# Fitting a Minibinder to a Streptomyces Phosphopantetheine-Binding Protein

How can a small protein cover an oily patch that is bordered by positive charge? This site on a phosphopantetheine-binding protein from Streptomyces sets leucine, isoleucine and phenylalanine beside a polar serine and the long, charged side chains of arginine and lysine.

Target sequence: MTQESATEASLTHQTLEVLLRIHREVLDTEQVRGADNFFDRGGNSLLGIQVTRRIRSEFGVRVPAKAVFAAASLQDLAAVVAAARVEGARP

Starting binder, 67 residues: SNKEFDKEEKILAKLLWILFRLYKSVKKYAEKNGENSEETEKMLQIIEQMFKILEKELDAVDEEMEQ

This is the structural model for those sequences.
Amino acid sequence: MTQESATEASLTHQTLEVLLRIHREVLDTEQVRGADNFFDRGGNSLLGIQVTRRIRSEFGVRVPAKAVFAAASLQDLAAVVAAARVEGARP
Amino acid sequence: SNKEFDKEEKILAKLLWILFRLYKSVKKYAEKNGENSEETEKMLQIIEQMFKILEKELDAVDEEMEQ
């Protein structure tokens, strides 16, 4: 078994949990799940920029607005953010 | 007051959205036709450069808000 693989899976899951909270707050609804699409749940370009600011505030990483627009689901966005977190954490 | 930031943010958000829709249209065209992929790649590169410019402008707005 590898600790690195389990740690990355845990990081992605923790990232998704935070992203769900961010989206629920930004979209002002509790009806947001990992499989949901940002625009299907009421997102727009201005709210997408607010999401990128929250990601920077919560995780200390910069994710472009295009990534928020392009993600098919919050689960997909979580993978993008988790990858950015791994890259920013490298010594 | 931050009224100019709000106006600039709205403009940048609209431009980013328009650019994203253009990006998707170019990708859809390339998938559907499969031809002229070199020209499609050049268009996507230009669009990506425009994204970088707009994101840089957004970063500048964010930095002013931190002041």

Every structure and binding outcome here is a prediction from a model, not a measurement.

The binder's first helix lies against target residues including Ser45, Leu46 and Phe69, while its second pairs acidic side chains with the target's Arg53, Arg56, Arg62 and Lys66. Each round makes replacements in the working design, the best binder so far, and is judged against it.

## Round 1

What happens to affinity when A13K/E48D/F51V is introduced into the binder?

Predicted affinity falls sharply. The binder's Ala13 nestles against target Ser45, Leu46 and Ile49, and makes a backbone hydrogen bond to Ser45. On the second helix, Glu48 forms a salt bridge with target Lys66, and Phe51 rests against that lysine. The variant has no reliable bound structure. A lysine may crowd alanine's small space, but the three effects cannot be separated. The starting design stays.

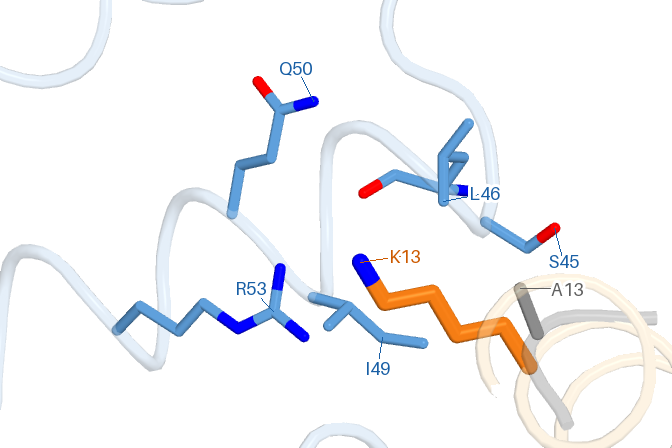
A13K overlaid on the earlier pose near target Ser45, Leu46 and Ile49, with the old side chain gray, the new one orange and target residues blue. Each close-up shows one of several predicted models, with close polar atoms joined by dashes; the description keeps to bonds found in a majority of the models.

## Round 2

Does A13G/E48Q hurt binding?

Yes, predicted binding suffers badly, and the variant cannot be placed with confidence. Glycine removes the methyl group that binder Ala13 sets against the target and tends to loosen helices. Glutamine removes the charge that binder Glu48 offers target Lys66. Either loss could matter, and neither replacement is kept.

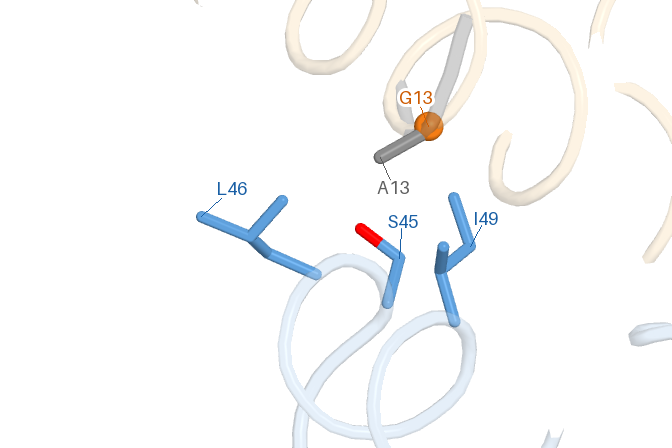
A13G overlaid on the earlier pose beside target Ser45, Leu46 and Ile49.

## Round 3

The L16S/D62L variant is a better binder than the working design. Agree or disagree?

Disagree; it is predicted to bind far worse. Binder Leu16 only grazes target Ile49, Ala65 and Phe69, while Asp62 pairs with target Arg53. No trustworthy complex emerges for the variant. Serine may be too small and polar for its oily surroundings, and leucine cannot form the salt bridge. Both are dropped.

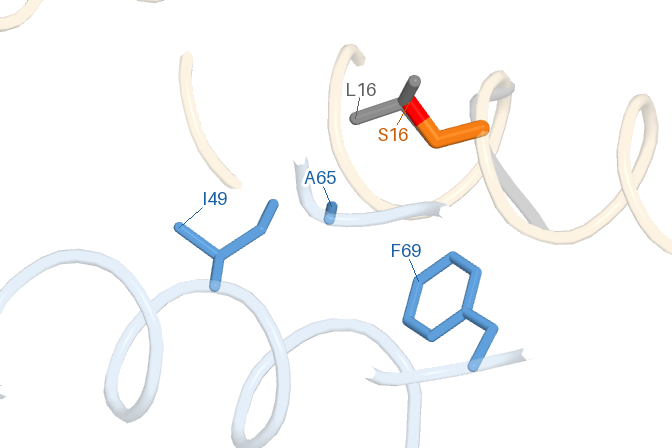
L16S overlaid on the earlier pose near target Ile49, Ala65 and Phe69.

## Round 4

Will the target be bound less tightly after D62W/E66Q?

No, more tightly, according to the prediction. Near the end of the binder's second helix, Asp62 and Glu66 give up salt bridges to target Arg53 and Arg56, respectively. Trp62 lies against both arginines, Gln66 makes no lasting contact, and binder Asp59 gains a salt bridge to Arg56. A broad aromatic ring suits arginine's flat, charged group, which may explain the gain, although neither replacement is tested alone. Both enter the working design.

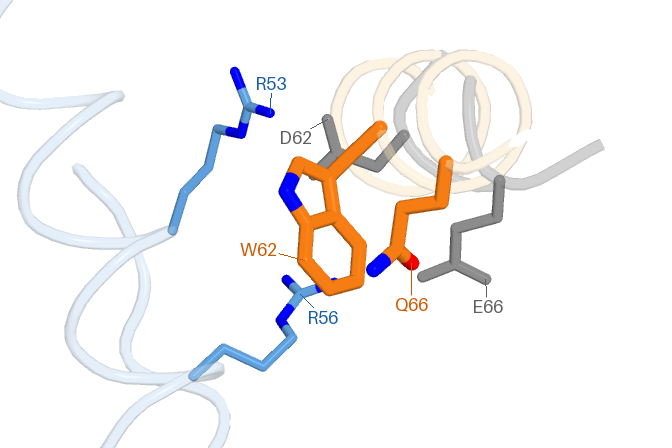
D62W/E66Q with target Arg53 and Arg56.

## Round 5

How does affinity respond to W62Y/E63D?

Computed affinity falls. Binder Tyr62 still lies against target Arg53 and Arg56, and Asp63 adds a salt bridge to Arg56 where Glu63 has no stable contact. The contacts alone do not explain the decline; perhaps the smaller ring covers the arginines less well. Trp62 and Glu63 stay.

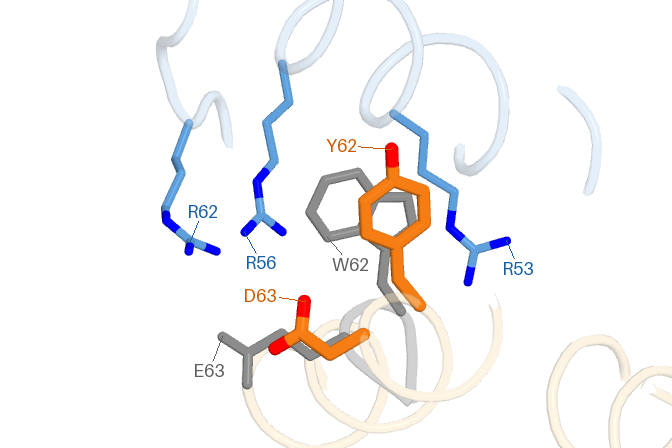
W62Y/E63D with target Arg53, Arg56 and Arg62.

## Round 6

Is E55A/L58I harmful to binding?

Yes, modeled binding is much weaker. On the binder's second helix, Glu55 rests against target Pro64 and hydrogen-bonds to the backbone of Ala65, while Leu58 meets target Ile49. Alanine's side chain cannot make that bond, and isoleucine branches closer to the backbone than leucine. Either could spoil the fit, but the variant's placement is too uncertain to tell. The pair is discarded.

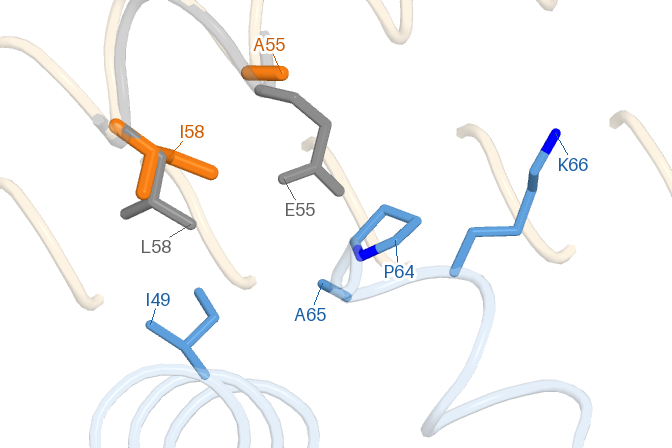
E55A/L58I overlaid on the earlier pose near target Ile49, Pro64 and Ala65.

## Round 7

L16K/E55D improves on the working design. Agree or disagree?

Disagree; expected binding is far poorer, with no dependable bound arrangement. Lysine at binder position 16 would bring a charge near the target's nonpolar Ile49, Ala65 and Phe69. Aspartate keeps the charge of binder Glu55 but, being one carbon shorter, may not reach the Ala65 backbone. The working design is unchanged.

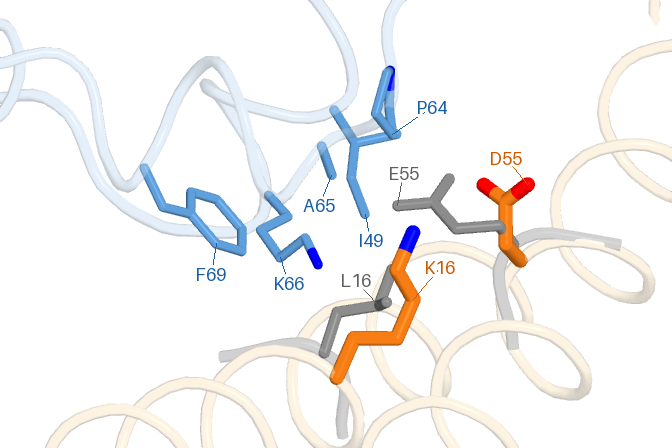
L16K/E55D overlaid on the earlier pose near target Ile49, Pro64, Ala65 and Phe69.

## Round 8

Will K3E/K14D/W17F loosen the binder's hold on the target?

No, the predicted hold tightens. On the first helix, Asp14 hydrogen-bonds to target Ser45, which Lys14 only brushes. Phe17 keeps the contacts of Trp17 with target Phe39, Ser45 and Phe69, and position 3 stays out of the interface. Meanwhile, binder Phe5 loses contact with target Leu46 and Gln50, and Ala13 loses its backbone bond to Ser45. The new hydrogen bond or the more compact ring may outweigh those losses. All three replacements are carried forward.

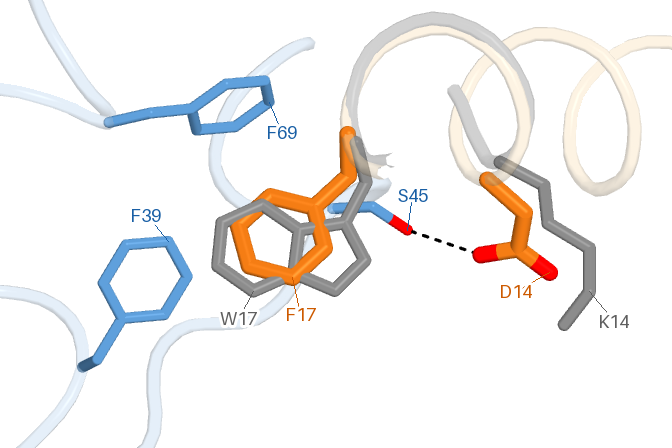
K14D/W17F with target Phe39, Ser45 and Phe69.

## Round 9

What does Y29E/K52E do to affinity?

Predicted affinity holds about steady. Neither binder position has a lasting target contact before or after, so extra negative charge here seems to offer little, even against a positive site. The replacements are not adopted.

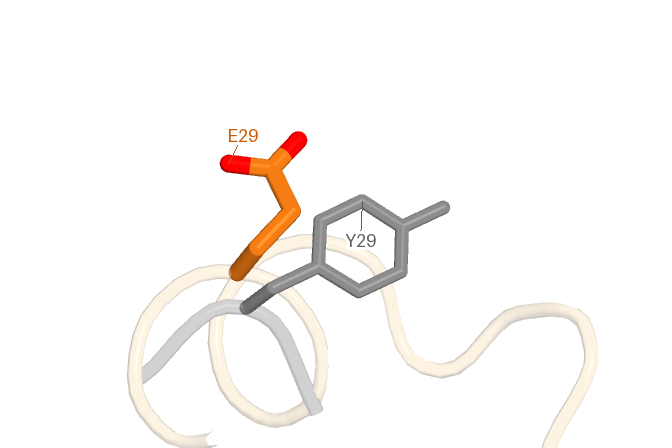
Y29E, with no target residue near enough to draw.

## Round 10

Does E9D/L58F weaken binding?

Yes, greatly, in the model. Binder Glu9 now lies against target Leu46 and forms a salt bridge with Arg53, while Leu58 meets target Ile49. Aspartate may fall short of the arginine, and a rigid phenyl ring may be too bulky for leucine's place. With no reliable complex for the variant, both ideas remain inferences. Glu9 and Leu58 stay.

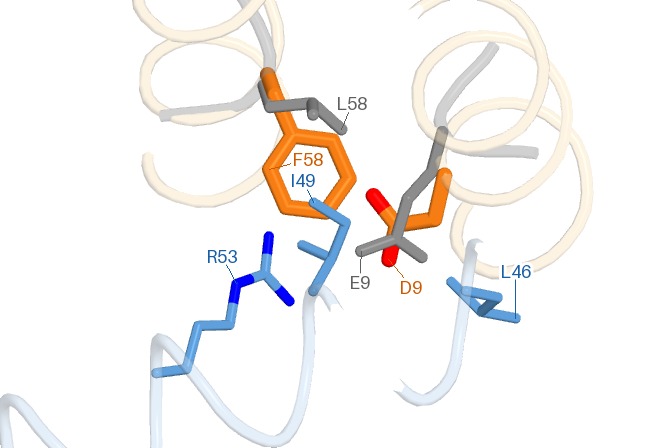
E9D/L58F with target Leu46, Ile49 and Arg53.

## Round 11

The E9V/E55K variant outperforms the working design. Agree or disagree?

Disagree; it is computed to bind much worse, and its position on the target is unresolved. Valine cannot replace the salt bridge from binder Glu9 to target Arg53. Lysine cannot accept the hydrogen bond that Glu55 takes from the target's Ala65 backbone, and it may be repelled by nearby target Lys66. Neither is retained.

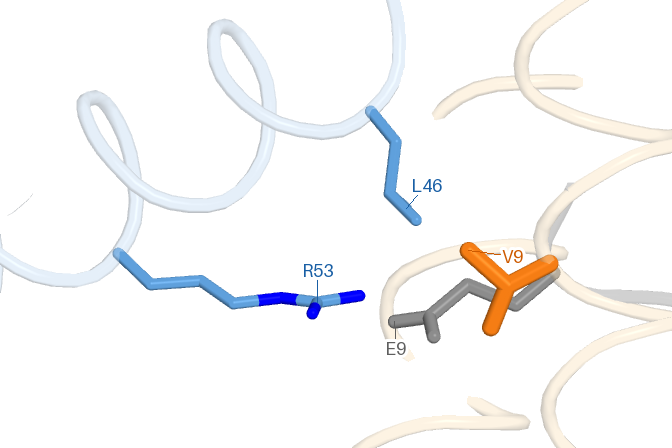
E9V overlaid on the earlier pose beside target Leu46 and Arg53.

## Round 12

Will the target be held less tightly after F17V/L58R?

Yes, far less tightly, the model predicts. Binder Phe17 covers target Phe39, Ser45 and Phe69, a surface that valine is probably too small to span. Arginine at binder position 58 would replace an oily contact with target Ile49 by a positive charge near target Arg53. No convincing bound structure shows which matters more, and both are set aside.

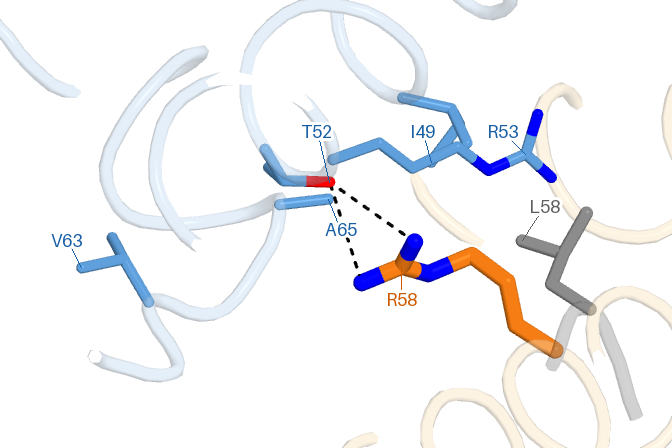
L58R with target Ile49, Thr52, Arg53, Val63 and Ala65.

## Round 13

What happens to affinity with L16V/E31K?

Predicted affinity rises. Binder Leu16 by now sits against target Ala65 and Phe69, whereas Val16 touches them only lightly. Position 31, farther along the first helix, has no persistent contact with either side chain. The contacts do not explain the gain, though valine does preserve the nonpolar character that serine and lysine lack at position 16. Both replacements join the working design.

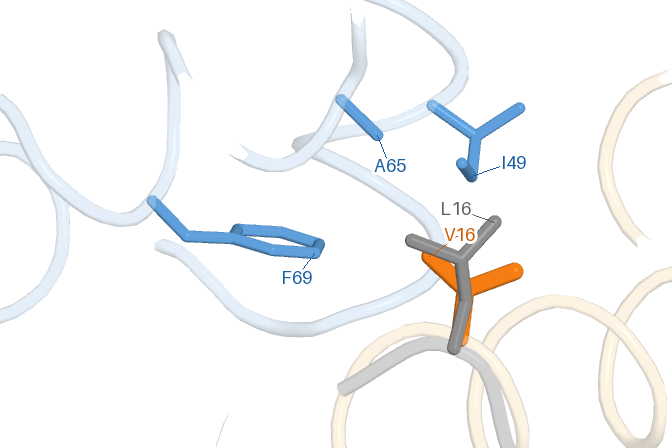
L16V with target Ile49, Ala65 and Phe69.

## Round 14

Does S25A/Q49E/F51M hurt binding?

No, modeled binding is essentially unchanged. Binder Met51 only skims target Lys66, where Phe51 makes fuller contact, while binder Glu55 settles against target Ala65, perhaps compensating. Positions 25 and 49 remain outside the interface. The working design stays as it is.

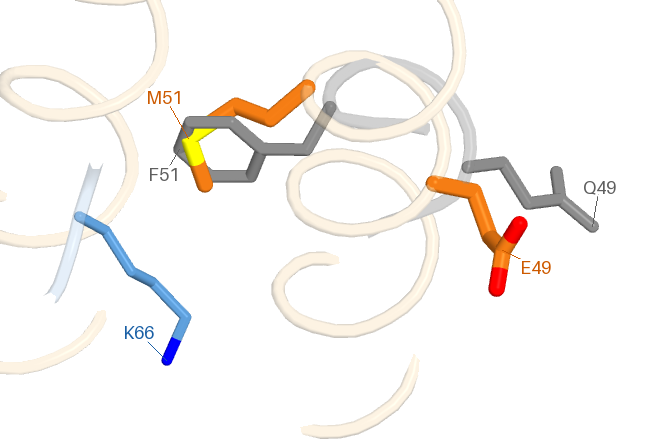
Q49E/F51M with target Lys66.

## Round 15

E48D/F51M/I53T makes a better binder than the working design. Agree or disagree?

Disagree; the two are predicted to be about equal. Binder Asp48 keeps the salt bridge to target Lys66, and Met51 rests against that lysine, whose flexibility may accommodate the new partners. Binder Glu55 again gains contact with target Ala65, and binder position 53 has no steady partner either way. None of the three is kept.

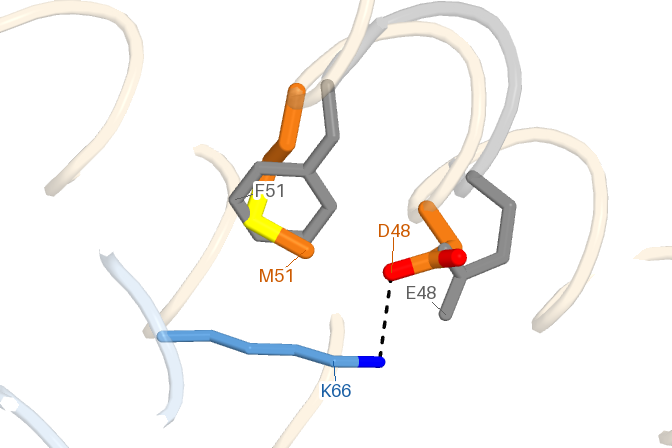
E48D/F51M with target Lys66.

## Round 16

Will binding be looser after M43E/I46R?

No, it is expected to be about equally tight. Two nonpolar side chains on the binder's second helix become charged, but neither position engages the target before or after, which probably explains the indifference. The pair is not carried forward.

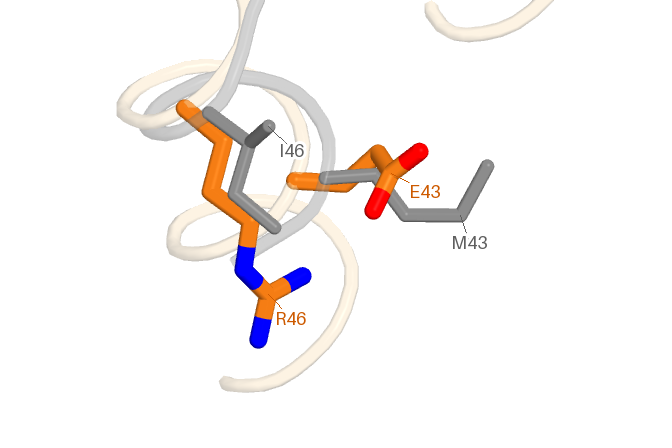
M43E/I46R, with no target residue close enough to show.

## Round 17

What becomes of affinity with E48D/F51M alone?

Computed affinity stays roughly level. As in round 15, binder Asp48 and Met51 preserve the salt bridge and packing at target Lys66, and Glu55 gains contact with target Ala65. This suggests that I53T has little effect in that round. It also points toward A13K or F51V, more than E48D, as the trouble in round 1. Glu48 and Phe51 remain.

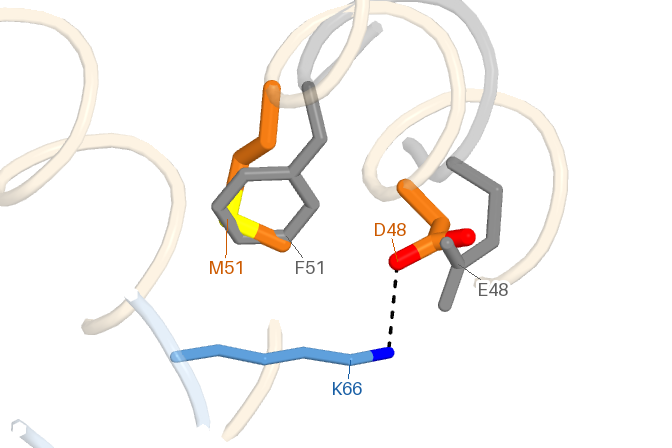
E48D/F51M beside target Lys66.

## What this target wants from a binder

The best design overall comes from round 13. It carries K3E/K14D/L16V/W17F/E31K/D62W/E66Q and is predicted to bind far better than the start, with a confidently modeled interface.

Final sequence: SNEEFDKEEKILADLVFILFRLYKSVKKYAKKNGENSEETEKMLQIIEQMFKILEKELDAVWEEMQQ

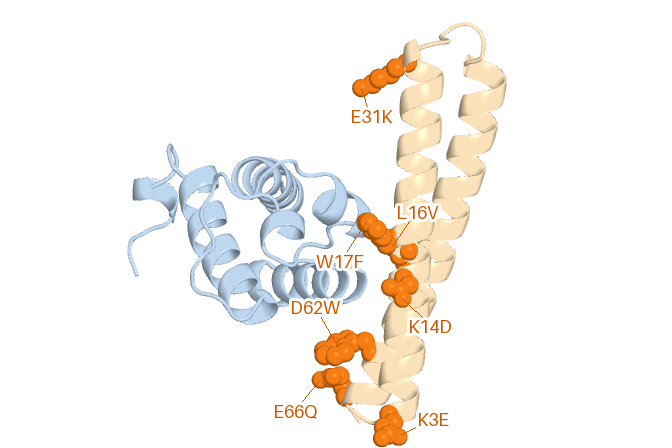
The whole final complex, with the target pale blue, the binder pale orange and side chains that differ from the start as orange spheres.

On the binder's first helix, the predictions favor a small alanine at 13 against target Ser45 and Leu46, an aspartate at 14 to hydrogen-bond with Ser45, and an aromatic ring at 17 over target Phe39 and Phe69. Position 16 does best with a modest nonpolar side chain, and Glu9 supplies the reach and charge for target Arg53. Binder Phe20 covers target Lys66, Phe69 and Ala70, and Tyr23 also meets Lys66, though neither is varied.

On the second helix, they favor Glu55 for the target's Ala65 backbone, Leu58 for target Ile49, and Trp62 against target Arg53, with the unvaried Asp59 bridging target Arg56 and Arg62. Target Lys66 is more accommodating, accepting either glutamate with phenylalanine or aspartate with methionine at binder positions 48 and 51.

The predictions disfavor variants that put lysine or glycine at 13, make 16 polar, shrink 17 to valine, shorten or remove the acids at 9 and 55, or replace Leu58 with isoleucine, phenylalanine or arginine. Each of these comes with other replacements, so individual blame is uncertain. Overall, the modeled site favors closely fitted nonpolar contacts, bordered by acids that reach specific partners and a broad aromatic ring against arginine.